Side-chain swaps in a minibinder for a NifU N-terminal domain

The binder covers a patch of beta strands and neighbouring loops on a NifU N-terminal domain-containing protein from Phycisphaerales. This surface mixes exposed hydrophobic side chains with polar groups, and the 92-residue minibinder lays two helices across it. All structures and effects described here come from computation, and none has been measured in the laboratory.

Target sequence: MPYNVVEFQETPNPHAMKCVLDRAIAESPRSYFSREQAAADPLASSLFALEGVTNVLMLGNFVTVSKAPGASWKALKAGVERAMKAAT

Starting binder: NEDEGLTEEERKRRMIKMVRILEKILKIVPKTKSMKKFKKPVDKVFDDVHPGNFSKAKKDLKKNAKKKLKEAKDKKARKEFEKLLEQFLKVQ

Computed backbone of the complex, before any changes:
Amino acid sequence: MPYNVVEFQETPNPHAMKCVLDRAIAESPRSYFSREQAAADPLASSLFALEGVTNVLMLGNFVTVSKAPGASWKALKAGVERAMKAAT
Amino acid sequence: NEDEGLTEEERKRRMIKMVRILEKILKIVPKTKSMKKFKKPVDKVFDDVHPGNFSKAKKDLKKNAKKKLKEAKDKKARKEFEKLLEQFLKVQ
């Protein structure tokens, strides 16, 4: 089932961004710190397939994506929107 | 300020440690009737930890813990919560 990104919100860490969705994605927090931890969750796996993603939190109606310092937010925001919209 | 001067590796290790303790706390909260209403405040602490706002995460959890301790009449549950809170506040 697809999710539409409503907005991206900055956090105190310039390498982490909060992606607000049009509906709830997680009733309880789901934390992923590696591709291996994300393997059983197709959506988390698709986020870790994006270059530079280092950790992911899914909670309520948002996803927080953290990136490596050298990764591009412009590219990652576009990739996150595609991944959320392609969710089944 | 504990949120400053960390390498990316150190920050991630601290995030993981803090998240694992929060997950243990979330296993206790539903088991105790008087504490079920605090699931949402504990969930919100994850929102502090993932961006690396560790001082806020500790402050918020400590504040909620004081409320839960006042409402926790079960000595075993209170001791377990206090132990996890102490571990969380000491993460470095």

On binder helix 1, K12, M15, I16 and V19 gather around target F33, while L26 meets target P29. On helix 2, K39 reaches the backbone of target E27, D43 and F46 flank target P29, and D47 pairs with target K18. Further along, binder H50 and P51 lie against the target's strands and its T11 to N13 loop, respectively. Each variant is compared with the incumbent, the best design so far, and every swap is in the binder.

What happens when P51G replaces a proline in helix 2 with glycine?

Result. Predicted binding is improved, and this variant becomes the incumbent. Proline rests against target T11 and hydrogen bonds through its backbone to N13. Glycine gives up the T11 packing and bonds with N13 backbone to backbone. Elsewhere, binder E8 gains contact with target H15, while binder F46 leaves target L57 and binder H50 loses its bond to target N55. Removing the rigid ring may let the backbone settle better against the loop.

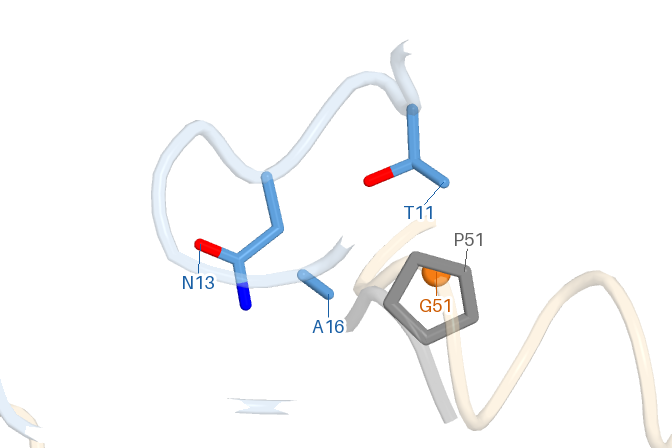
P51G near target T11, N13 and A16, with the old side chain gray, the new one orange and target residues blue. The close-ups each come from a single predicted structure, whose polar contacts are dashed; the description keeps to bonds found in a majority of the models.

How does the binder fare with M15Y in helix 1 plus K39I and D47M in helix 2?

Result. Predicted affinity decreases sharply, and the swaps are dropped. In the incumbent, M15 touches target F33, K39 bonds to the backbone of target E27, and D47 forms a salt bridge with target K18. The variant cannot be placed reliably on the target, so its contacts are unknown. Losing those polar links could be costly, but no single swap can be blamed.

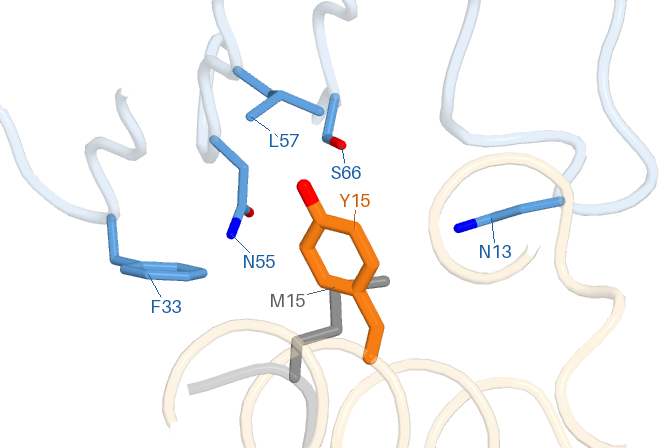
M15Y with target N13, F33, N55, L57 and S66.

What does M15F do by itself in helix 1?

Result. It is strongly disfavored by the calculation, so methionine stays. The new ring keeps the contact with target F33 and adds N55, but binder K12 loses both its packing and its hydrogen bond with F33, and binder E8 leaves target H15. A bulky, rigid side chain here seems to displace its neighbours.

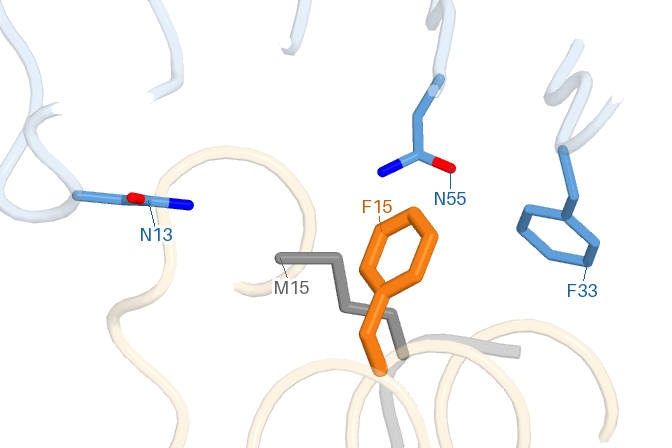
M15F with target N13, F33 and N55.

What follows from V19Q, which puts a polar side chain in helix 1?

Result. Predicted binding is greatly reduced, and valine is retained. Glutamine still meets target F33 and also reaches S31, yet binder K12 loses its hold on target F33 and T54. The longer amide probably fits poorly in a hydrophobic cluster that suits compact valine.

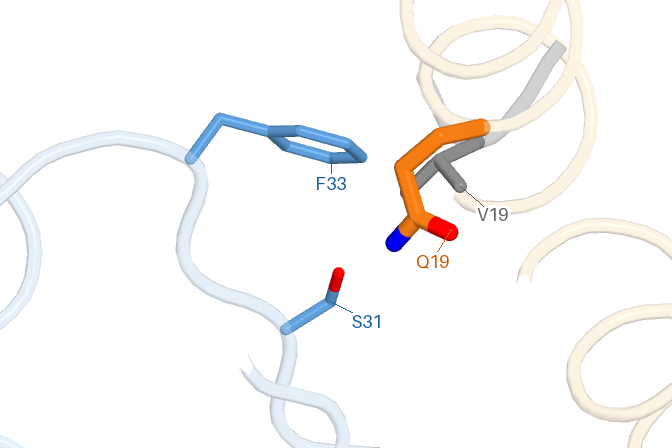
V19Q beside target S31 and F33.

How does L26F, further along helix 1, compare?

Result. The predicted effect is negative, and the incumbent stands. Leucine lies against target P29, whereas phenylalanine covers both S28 and P29. Meanwhile, binder D43 loses its own contact with P29, which suggests that the larger ring crowds a shared site.

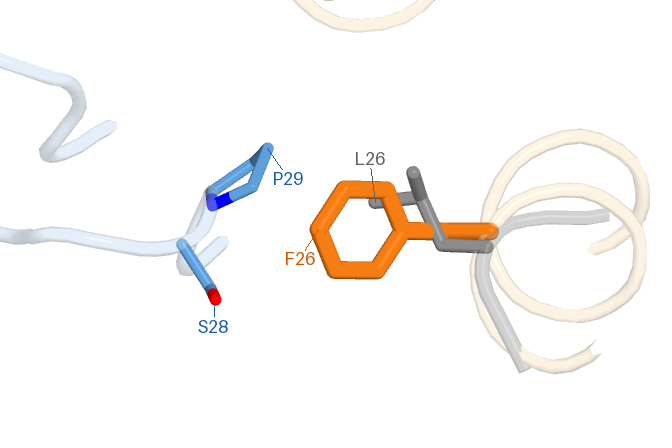
L26F beside target S28 and P29.

Does G51L in helix 2 change the prediction?

Result. Predicted binding is essentially unchanged, and glycine stays. Leucine keeps a backbone hydrogen bond to target N13 and adds packing with T11, while binder E8 parts from target H15 and P69. There appears to be room for a side chain here, though filling it brings no net gain.

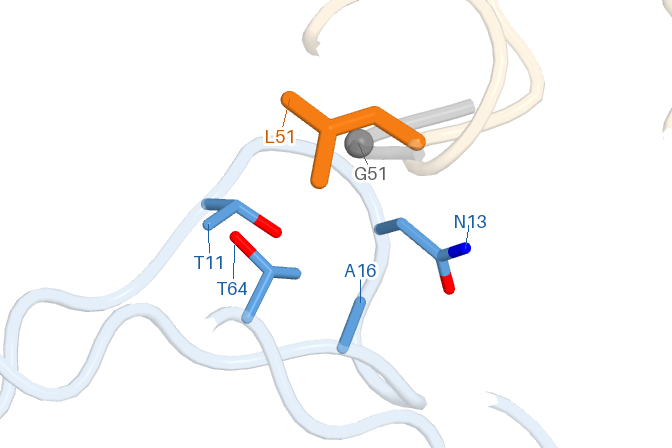
G51L with target T11, N13, A16 and T64.

What is the effect of P30L in helix 1?

Result. Predicted affinity increases, and P30L joins P51G in the incumbent. The proline has no lasting contact with the target, and leucine only grazes target S28, although binder K39 now rests against S28 too. Such light contact explains little. Since proline lacks the backbone NH that a helix uses for hydrogen bonding, the benefit may come from a more regular helix.

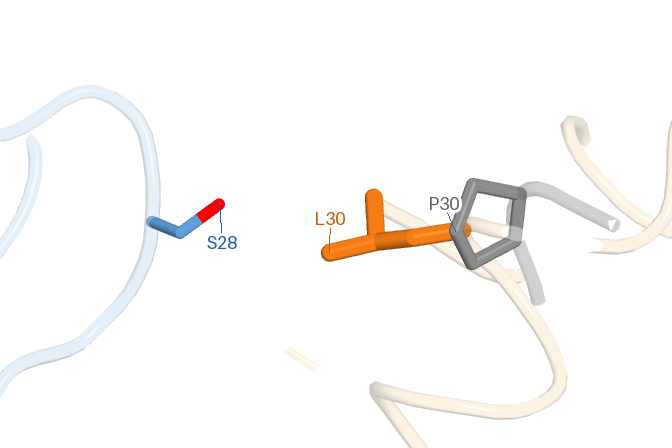
P30L near target S28.

What comes of adding a methyl group to helix 2 with G51A?

Result. The predicted effect is neutral, and the swap is not kept. Alanine preserves glycine's bond to the backbone of target N13 and also touches T11. With glycine, alanine and leucine performing alike, the earlier gain at this position probably comes from removing proline.

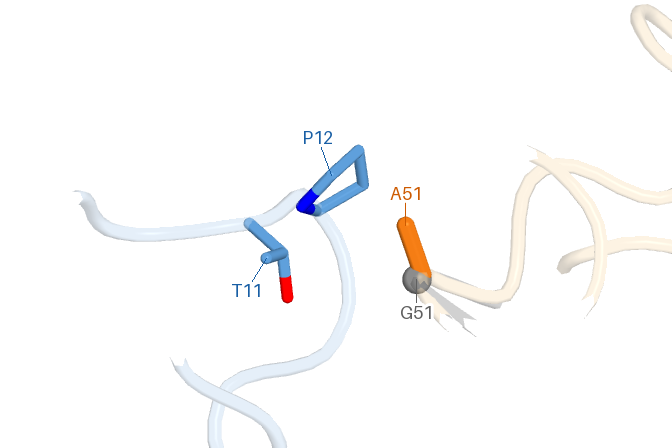
G51A beside target T11 and P12.

How is the charged side chain of I16K received in helix 1?

Result. Predicted affinity holds about level, and isoleucine remains. Both residues lie against target F33. The hydrocarbon stretch of lysine can plausibly stand in for isoleucine while its charged tip stays in water.

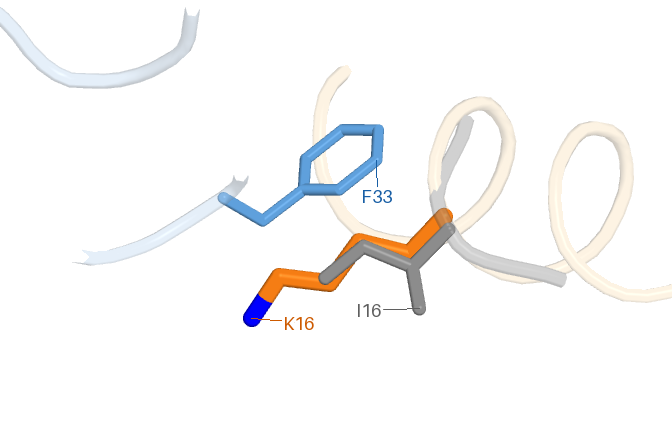
I16K beside target F33.

What about K12Y, one turn earlier in the same helix?

Result. The calculation shows no real preference, so the incumbent is kept. Like lysine, tyrosine contacts target F33 and bonds to its backbone. The bond to the backbone of target T54 disappears, as does the packing of binder H50 against target S31, so neither looks essential.

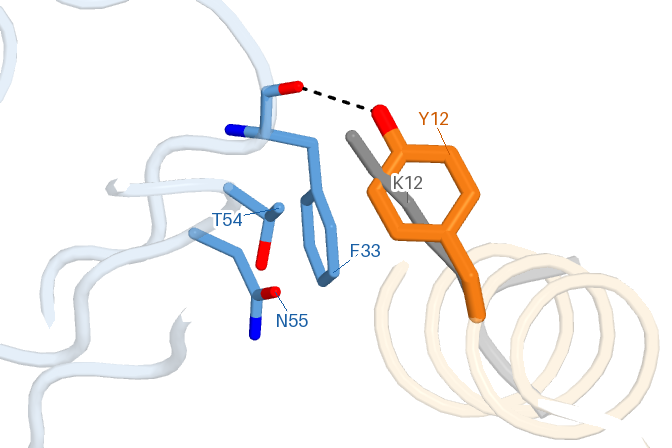
K12Y with target F33, T54 and N55.

What happens when K39S shortens a side chain in helix 2?

Result. Predicted binding is reduced, and lysine stays. Lysine bonds to the backbone of target E27 and lies along S28, whereas serine makes no persistent contact. Serine can form hydrogen bonds too, but is probably too short to reach this loop.

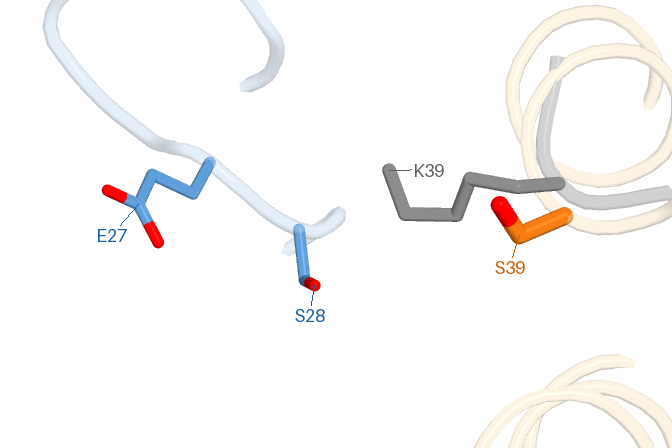
K39S near target E27 and S28.

How do V19P in helix 1 and F46H and G51A in helix 2 perform together?

Result. The predicted effect is strongly negative, and all are discarded. Binder P19 still meets target F33, binder H46 still meets target P29, and binder A51 bonds to target T11 as well as N13. However, binder E8 leaves target H15 and P69, and binder K12 loses its bond to target F33. G51A alone is neutral, so suspicion falls on the others. A proline distorting helix 1 is plausible, but F46H may contribute.

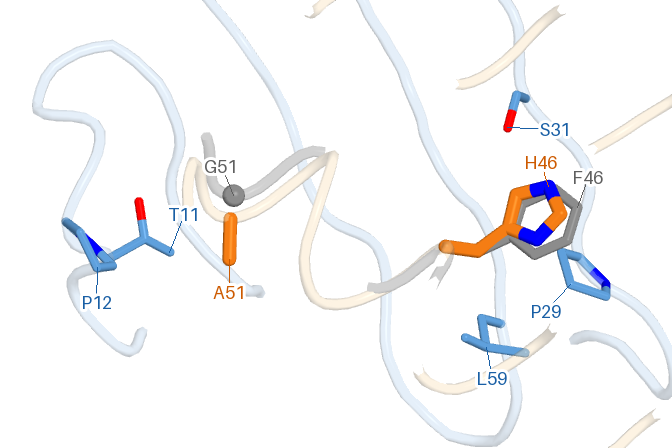
G51A and F46H with target T11, P12, P29, S31 and L59.

What does reversing a charge in helix 2 with D47R do?

Result. Predicted affinity decreases steeply, leaving the incumbent in place. Arginine keeps aspartate's contact with target F62 and adds L59, but the salt bridge to target K18 is gone, and binder K39 slips off target S28. The likely cause is a positive charge placed where the target's lysine previously had a negative partner.

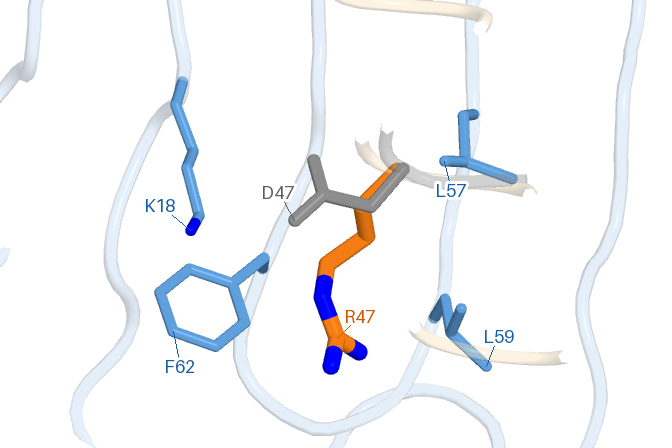
D47R with target K18, L57, L59 and F62.

How does E8Q, which removes a charge early in helix 1, turn out?

Result. Predicted binding is about the same, and glutamate is retained. Glutamine loses the hydrogen bond to target H15 but still sits against H15 and P69. That bond, and the charge, appear to add little.

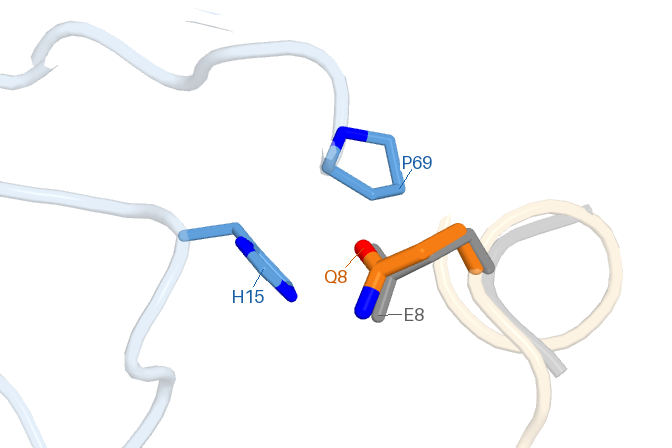
E8Q beside target H15 and P69.

What is the outcome of combining K12Q and M15I in helix 1 with D47E in helix 2?

Result. The combination is favored by the calculation, and all of it enters the incumbent. Binder Q12 trades lysine's contacts with target F33 and T54 for a hydrogen bond to target N55. Binder I15 takes over methionine's packing against target F33, and binder E47 preserves both the salt bridge to target K18 and the contact with F62. Binder H50 loses its packing against target S31. The gain could reflect the new bond, a snugger hydrophobic fit or the longer acid, but no variant separates them.

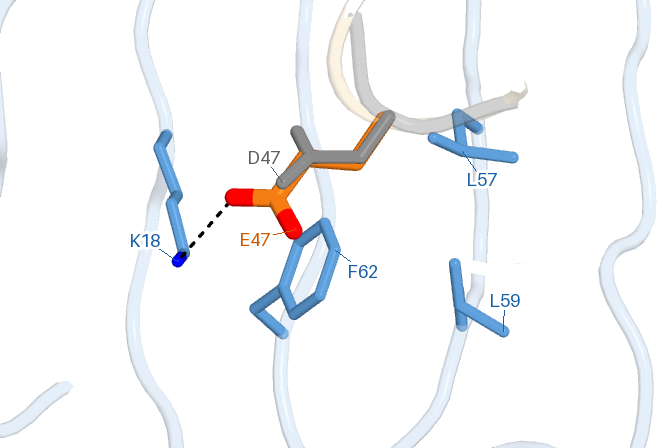
D47E with target K18, L57, L59 and F62.

What does the aromatic ring of I16Y do in helix 1?

Result. Predicted affinity hardly moves, and the swap is not adopted. Tyrosine contacts target F33 just as isoleucine does. Taken with I16K, this suggests a position that accepts quite varied side chains.

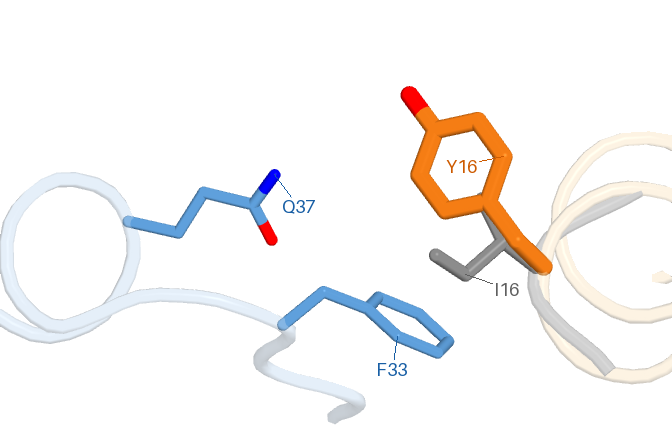
I16Y near target F33 and Q37.

Does the hydroxyl added by F46Y in helix 2 matter?

Result. Predicted binding is effectively unchanged, so phenylalanine stays. Either ring lies against target P29, a common pairing of aromatic residue and proline, and the hydroxyl finds no new partner on the target.

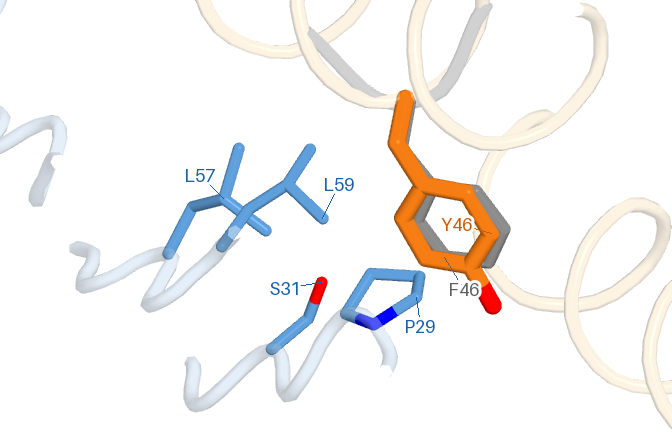
F46Y with target P29, S31, L57 and L59.

The best design overall carries K12Q, M15I, P30L, D47E and P51G. Its predicted binding is greatly improved over the start, and its interface is modelled with confidence.

Final binder: NEDEGLTEEERQRRIIKMVRILEKILKIVLKTKSMKKFKKPVDKVFEDVHGGNFSKAKKDLKKNAKKKLKEAKDKKARKEFEKLLEQFLKVQ

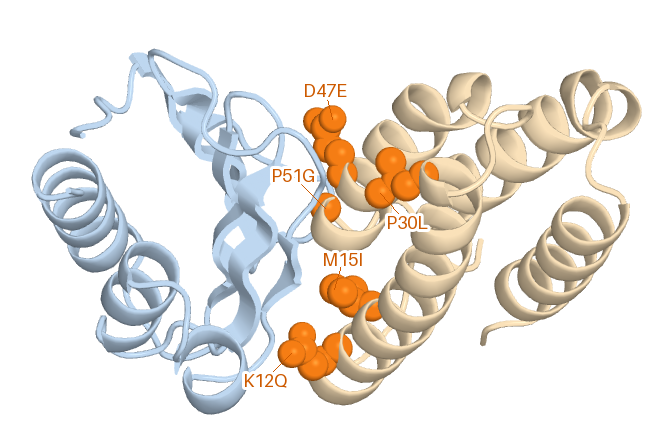
The final complex, with the target pale blue, the binder pale orange and side chains that differ from the start as orange spheres.

Against this target, the predictions favor aliphatic side chains at binder positions 15 and 19 around target F33, with more freedom at 12 and 16. Around target P29, they favor leucine over phenylalanine at binder position 26 and accept phenylalanine or tyrosine at 46. They also favor an acid at binder position 47 facing target K18, and a long hydrogen bond donor such as lysine at 39 to reach the backbone of target E27. Binder position 51 engages target N13 through its backbone, and glycine, alanine or leucine will serve. Binder D43 and H50 remain in the interface, but no swap tests them.

The predictions argue against proline at binder positions 30 and 51, an aromatic ring at 15, glutamine at 19, a short side chain at 39 and a positive charge at 47. They also caution against enlarging a side chain just to touch more of the target, since the added contacts at 15, 19 and 26 each come with losses for other binder residues.